Fitting a nanobody to a NifU domain

A phenylalanine sits beside a proline in a loop of our target, offering a greasy handhold in a site rich in acidic side chains. The target is a NifU N-terminal domain-containing protein of the NIF iron-sulfur cluster assembly system, from Chloroflexota. All structures and binding outcomes here are computational predictions, and none has been measured.

Target sequence: MDQNNIDDIYRDRIILDHCRNPRNTSPIEYFDLKGDAVNPFCGDEIHFQIVLKGENSIERIQFSGEGCAINMASGSLLSEAVTGLTLKEAGQLAIRFVESMRKPIGEKVEGSFIGELSALISVRNFPVRVKCALLAWSALEDAISERK

Starting nanobody, numbered sequentially rather than by an antibody scheme: EVQLVESGGGLVQPGGSLRLSCAASGFNFSSGQMSWVRQAPGKGLEWVATITSSLHLTYYVDSVKGRFTISRDNAKKSLYLQMNSLRAEDTAVYYCARLAKGRPSRSRRFRIEHRGQGTLVTVSS

Backbone model:
Amino acid sequence: MDQNNIDDIYRDRIILDHCRNPRNTSPIEYFDLKGDAVNPFCGDEIHFQIVLKGENSIERIQFSGEGCAINMASGSLLSEAVTGLTLKEAGQLAIRFVESMRKPIGEKVEGSFIGELSALISVRNFPVRVKCALLAWSALEDAISERK
Amino acid sequence: EVQLVESGGGLVQPGGSLRLSCAASGFNFSSGQMSWVRQAPGKGLEWVATITSSLHLTYYVDSVKGRFTISRDNAKKSLYLQMNSLRAEDTAVYYCARLAKGRPSRSRRFRIEHRGQGTLVTVSS
Repeated sequence: MDQNNIDDIYRDRIILDHCRNPRNTSPIEYFDLKGDAVNPFCGDEIHFQIVLKGENSIERIQFSGEGCAINMASGSLLSEAVTGLTLKEAGQLAIRFVESMRKPIGEKVEGSFIGELSALISVRNFPVRVKCALLAWSALEDAISERK
Repeated sequence: EVQLVESGGGLVQPGGSLRLSCAASGFNFSSGQMSWVRQAPGKGLEWVATITSSLHLTYYVDSVKGRFTISRDNAKKSLYLQMNSLRAEDTAVYYCARLAKGRPSRSRRFRIEHRGQGTLVTVSS
């Protein structure tokens, strides 16, 4: 895998699908939590609205955003990965994902990420894009922190 | 009522260092991004740096990368800016700020929701 070309990551089938066909973008009327993150350097944005089941589980999450394809794919993939999780589980997933993305290139990522979320791990091969992949997770943490 | 109170500014020689602090109250400091913006004499506001809430992702304007470090202490409700290798062009009033959620107009990269009164940094011989 010769990954010095940024276009190579945009050929990942899962990343391309999620940036072109983002999930969970339909408007919702009511939500319990809201989270936002903006990268003022480049203008990337991610916004979540979360509907809880009871007090602690994510029943539905609405995602909207603006920015590069990696930013948009990350928001879309995150929204699918956290649906059905408790807030605690979602927060733990965010910590584990961020730690995995920060590991040096060539170091194996232990554990697995369920479903299509694992496609984002390949962004580590393009260090200039890692912050694009992480912004959505900061928006999720923002939403969870509003509960406090 | 939201309050942001900056401190730590002053007069410093080129190449010197200063650490700015911001004490926050009146909102959930642990939630949301915090930023530093600055305004040089006779100029508009310039975004300097942003730090996210729990994951502490940091972003910097190119002119300060490698010289400035933004940090936060959520337990103390405090935001910091460590400024090293200061230059004359860093002279400005520095504001601790919360940027507005959502995008303002196409002509602006950011909009300030709240800011403090600012602290003056003068870099001069």

At the start, the binder's CDR1 reaches target D142 on a helix and A37 and V38 on a strand. CDR2 lies along the helices, framework W47 covers the target's loop residues P40 and F41, and CDR3 meets target D36 and E66. Each round modifies the running best.

Problem 1: What does S31I do in CDR1?

Solution: The modelled interaction gets stronger. Serine hydrogen-bonds to target D142, whereas isoleucine rests against D142, S145 and E146, and binder S53 picks up a hydrogen bond to D142. Covering the end of this helix seems to pay. S31I is carried forward.

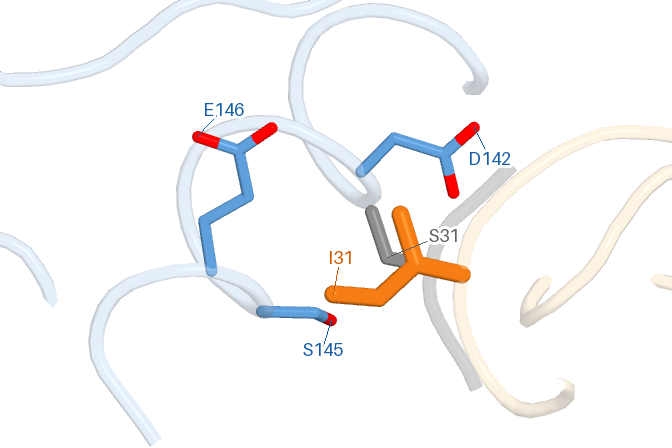
S31I near target D142, S145 and E146, with the old side chain gray, the new one orange and target residues blue. Here and below, any dashes link polar atoms that lie close in one sampled model; only those that persist from model to model count as bonds in the text.

Problem 2: What if that side chain shrinks, with I31A?

Solution: This is a far poorer predicted binder. Alanine reaches only target S145, and binder S53 loses its bond to D142. A new salt bridge from binder K101 to D142 apparently cannot make up for the lost fit. I31 stays.

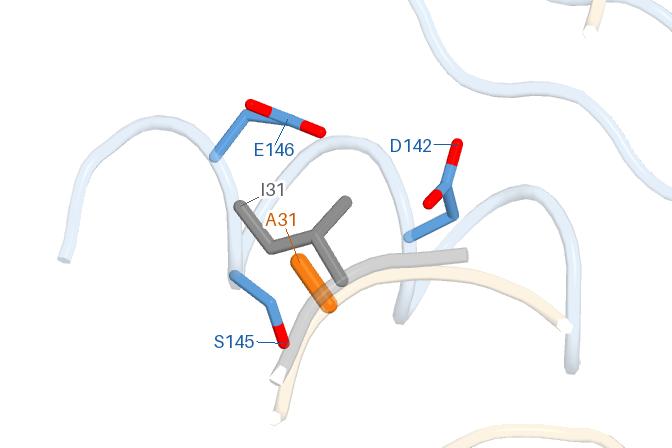
I31A beside target D142, S145 and E146.

Problem 3: How do G32K in CDR1 and K101Y and R109M in CDR3 fare?

Solution: The modelled interaction gets much weaker, and no reliable complex emerges. In the running best, binder G32 bonds to target D142 through its backbone, K101 touches target D36, and R109 grazes target P40. Lysine may not fit where glycine sits, but the changes cannot be separated.

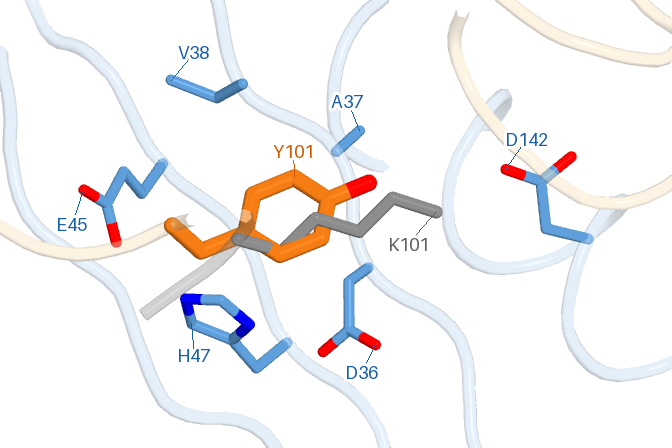
K101Y with target D36, V38, E45 and D142.

Problem 4: What about T52H in CDR2, with K101S and R103K?

Solution: The design is a poorer predicted binder. Histidine extends threonine's contact with target S138 to A37 and V38, and binder K103 forms a salt bridge with target E66. However, S101 only brushes target D36, and binder Q33 leaves target A37. Those losses may outweigh the gains.

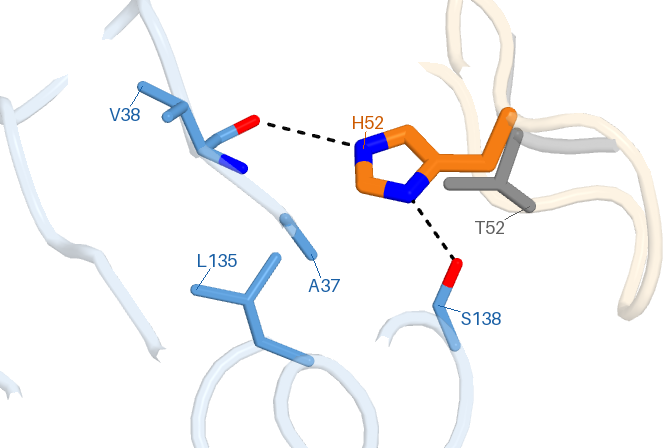
T52H among target A37, V38, L135 and S138.

Problem 5: Does S54V in CDR2 make a difference?

Solution: The modelled interaction is essentially unchanged. Valine leans on target E141 just as serine does, suggesting that the hydroxyl matters little here. The running best keeps serine.

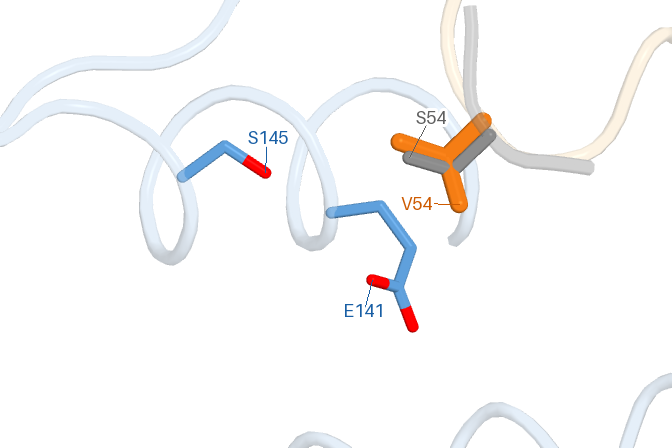
S54V near target E141 and S145.

Problem 6: What comes of S53P, L55F and T58D, all in CDR2?

Solution: Predicted binding stays about level, so none is kept. Phenylalanine adds target A94 and I95 to leucine's contacts, and D58 gains a salt bridge with target K131. Proline gives up serine's hydrogen bond to target D142, while binder I31 and L99 lose touch with D142 and P40, respectively. Gains and losses may cancel.

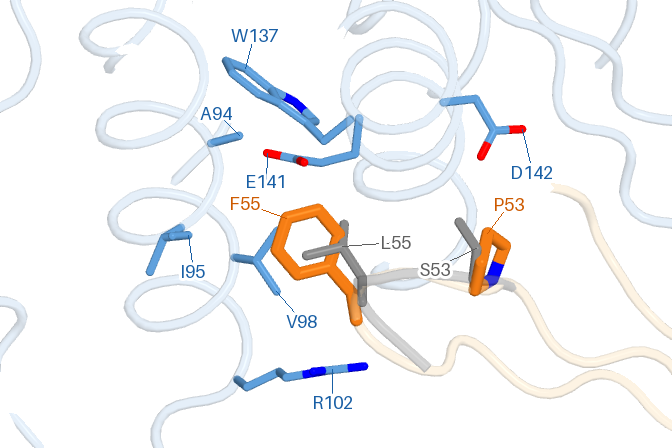
L55F and S53P with target A94, I95, V98, W137 and D142.

Problem 7: How does the pair S54T and L55I do?

Solution: It makes a better predicted binder. Isoleucine keeps leucine's contacts with target V98, W137 and S138 and its backbone bond to R102. Both new residues ease away from target E141, and binder Y59 gains contact with target P40. Branching near the backbone may help seat the loop, though neither change is isolated. Both join the running best.

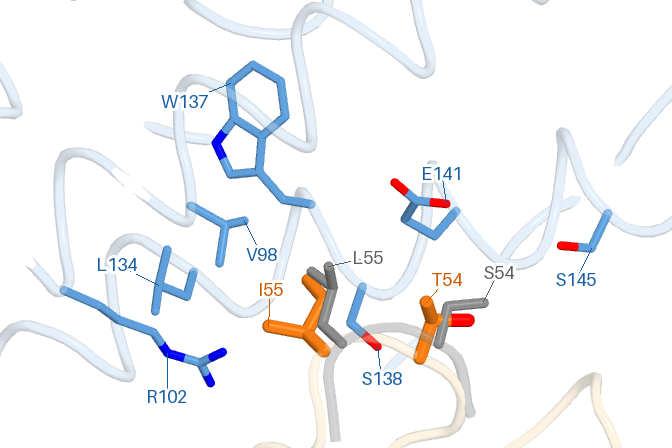
L55I and S54T with target V98, R102, W137, S138 and E141.

Problem 8: What happens with S30N, G32R and S53T?

Solution: The modelled interaction becomes far weaker, with no dependable placement of the binder. All the original residues lie by target D142, with G32 and S53 hydrogen-bonded to it. As in round 3, a long side chain replaces glycine, so crowding is a plausible but unproven cause.

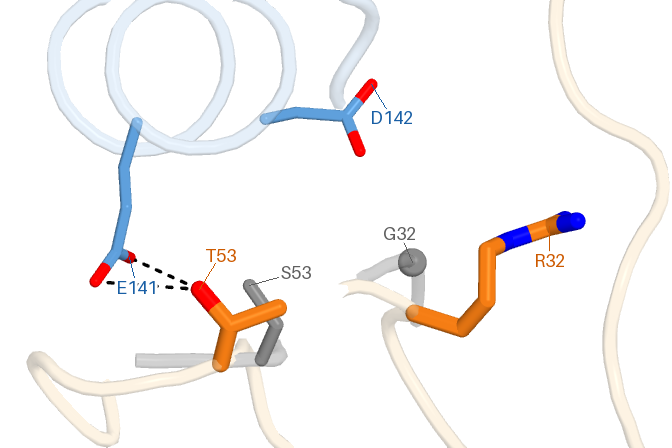
S53T and G32R by target E141 and D142.

Problem 9: And S53Y alone?

Solution: A much poorer predicted binder results. Tyrosine trades serine's bond to target D142 for contact with S145, and binder I31 and G32 lose their holds on D142 too. The ring probably displaces CDR1, at a cost that new hydrogen bonds from binder T52 and T54 do not cover.

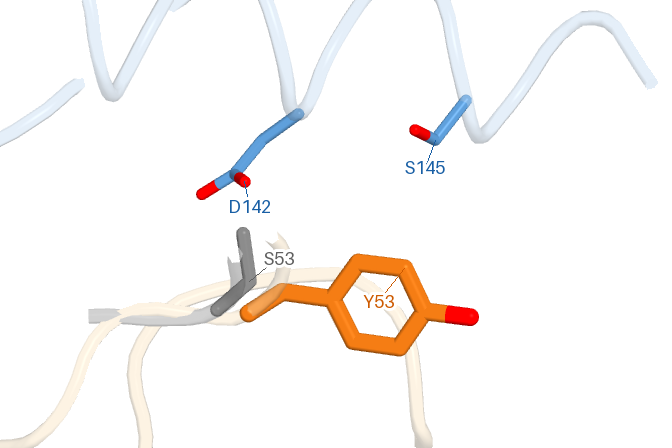
S53Y beside target D142 and S145.

Problem 10: What do I31H and Q33I do to CDR1?

Solution: They make the modelled interaction much weaker, leaving no trustworthy structure to inspect. Isoleucine cannot supply glutamine's side-chain hydrogen bond to the backbone of target V38, and histidine may fit the helix end less well than I31. Either could contribute.

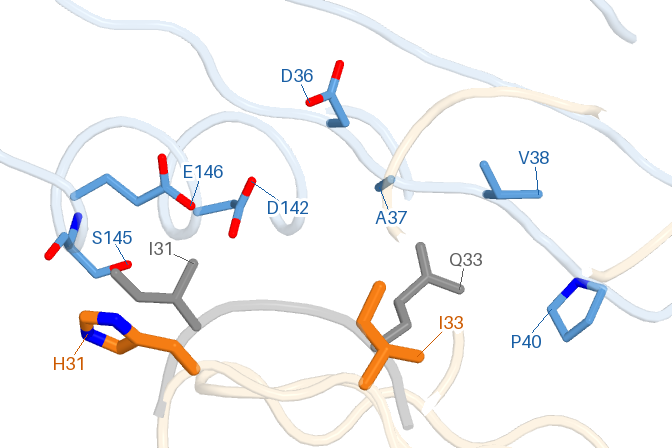
I31H and Q33I with target A37, V38, D142, S145 and E146.

Problem 11: How about Q33M, H56D and T58D?

Solution: The modelled interaction weakens. Methionine still touches target A37 and V38 but loses the backbone hydrogen bond, and binder I31 and S53 let go of target D142. Position 56 only skims target R102 either way. D58 again pairs with target K131, which seems too little compensation.

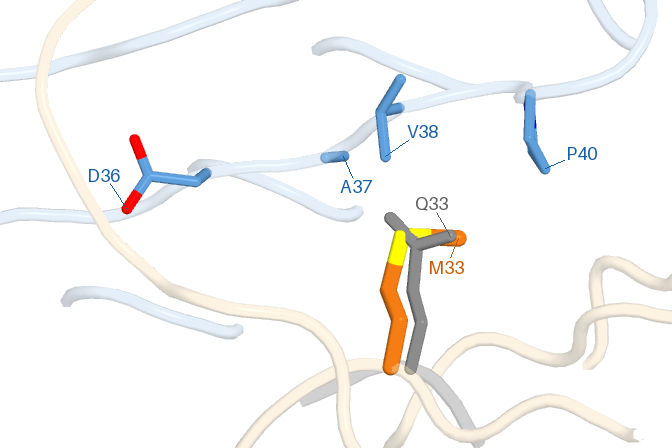
Q33M near target D36, A37, V38 and P40.

Problem 12: What does a negative charge do, with I31D?

Solution: It gives a far poorer predicted binder. Isoleucine's snug contact gives way to a carboxylate close to target D142 and E146, and binder S53 loses its bond to D142. Repulsion between like charges is the likely penalty.

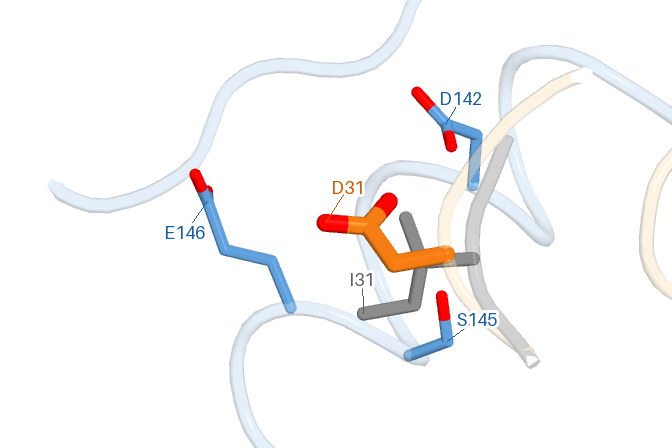
I31D facing target D142, S145 and E146.

Problem 13: What about a positive charge, I31R, alongside H56F and L57I?

Solution: The modelled interaction gets weaker. Arginine forms salt bridges with target D142 and E146, but binder S53 again loses its bond. F56 hardly reaches target R102, and I57 keeps target L134 while swapping L135 for K131. Complementary charge does not carry this combination, and the contacts single out no cause.

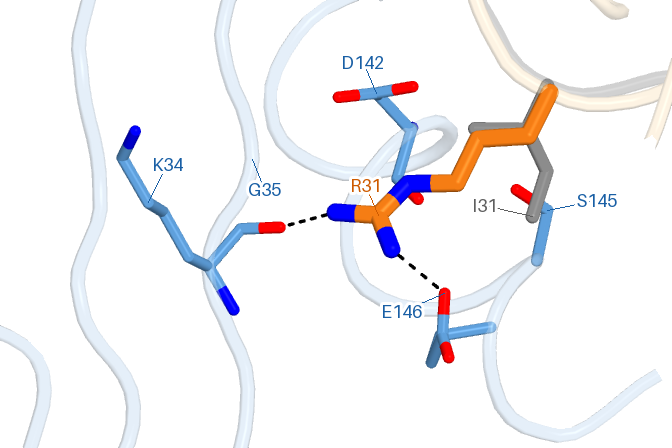
I31R with target K34, D142, S145 and E146.

Problem 14: Where do Q33D and K101Q lead?

Solution: The design is a much poorer predicted binder, with no convincing docked arrangement. The shorter aspartate may miss glutamine's bond to target V38, and K101Q removes a positive charge beside target D36. Both make the binder more negative against an acidic surface.

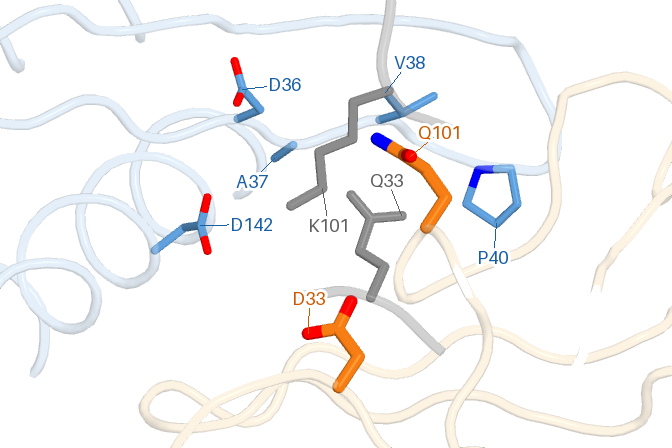
Q33D and K101Q near target D36, A37, V38 and D142.

Problem 15: What is the effect of T52E, S53Y and K101Y?

Solution: The modelled interaction is far weaker, and the binder's position is uncertain. S53Y already does badly alone. Putting an acid by target S138 and removing the lysine at target D36 may compound the trouble.

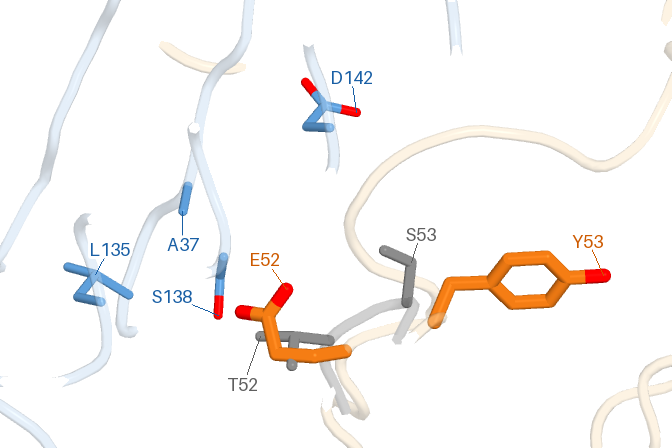
S53Y and T52E with target A37, L135, S138 and D142.

Problem 16: How does L57F in CDR2 fare?

Solution: It is a far poorer predicted binder. Leucine lies against target L134 and L135. Phenylalanine keeps L134 but leaves L135 for V98 and R102, and binder Y59 loses target P40. Shape appears to matter here beyond simple greasiness.

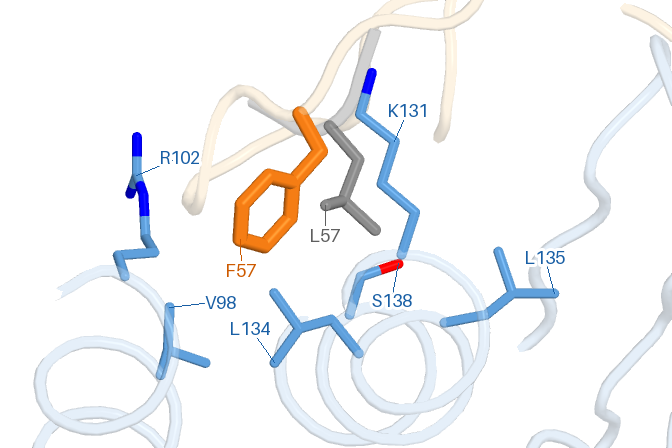
L57F among target V98, R102, L134 and L135.

Problem 17: What follows from Y59H in CDR2, with P104R and R108G in CDR3?

Solution: The modelled interaction gets stronger. Histidine gives up tyrosine's contacts with target P40 and K131, but hydrogen-bonds to N39 and touches F41. Where proline has no lasting contact, R104 forms salt bridges with target E45 and E66 and bonds to the backbone of G43. Position 108 has no steady partner before or after. Arginine plausibly suits this acidic patch, though the credit cannot be divided. All three changes are kept.

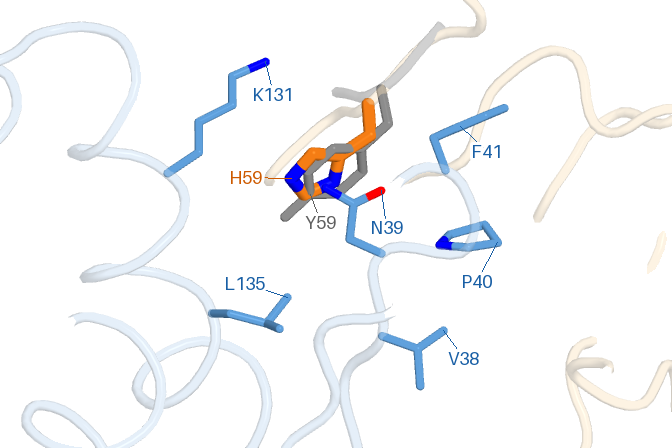
Y59H beside target N39, P40, F41 and K131.

Problem 18: What do I31H, L57F and H59M do together?

Solution: They yield a much poorer predicted binder, and it shifts on the target. Methionine loses histidine's bond to target N39, while H31 trades target S145 for D142. F57 retains leucine's partners, but binder I55 loses target V98 and R102, and T52 loses its bond to target S138. Round 16 makes L57F a suspect.

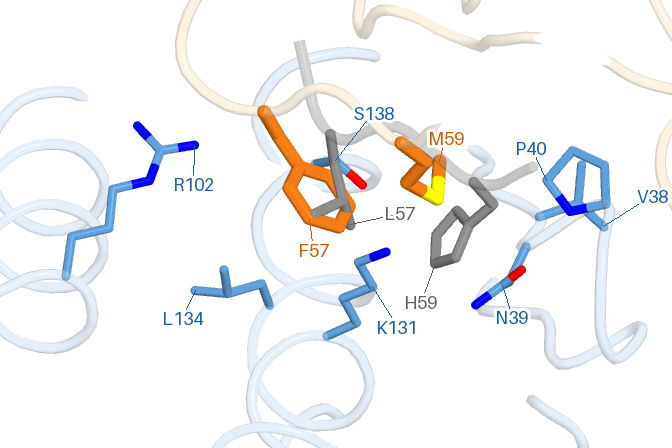
L57F and H59M with target N39, P40, K131 and L134.

The overall best comes from round 17 and carries S31I, S54T, L55I, Y59H, P104R and R108G. It is a far better predicted binder than the start, with a confidently modelled interface.

Final sequence: EVQLVESGGGLVQPGGSLRLSCAASGFNFSIGQMSWVRQAPGKGLEWVATITSTIHLTHYVDSVKGRFTISRDNAKKSLYLQMNSLRAEDTAVYYCARLAKGRRSRSGRFRIEHRGQGTLVTVSS

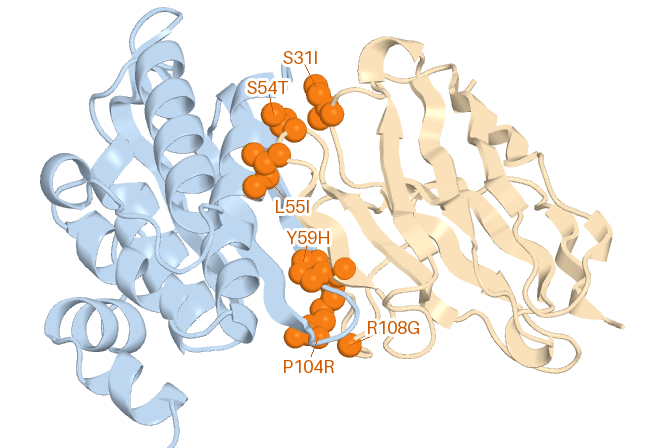
The final complex, with the target pale blue, the binder pale orange and side chains that differ from the start as orange spheres.

So what does this target want? Along its helices, the predictions favor medium-sized aliphatic side chains: binder I31 against target S145 and E146, I55 against target V98, and L57 against target L134 and L135. They favor keeping binder G32, whose backbone bonds to target D142, and small residues at 52 to 54. Binder Q33 supplies a hydrogen bond to the target's V38 backbone, while W47, T50, H59 and V61 surround the target's N39 to F41 loop.

In CDR3, the predictions favor positive charge, with K101 near target D36, D142 and E146, and R104 at target E45 and E66, although that evidence comes from combined changes. They disfavor alanine or aspartate at binder position 31, tyrosine at 53, phenylalanine at 57, and every tested combination that replaces G32, Q33 or K101. Even on this acidic site, an added salt bridge seems to help only when the surrounding fit survives.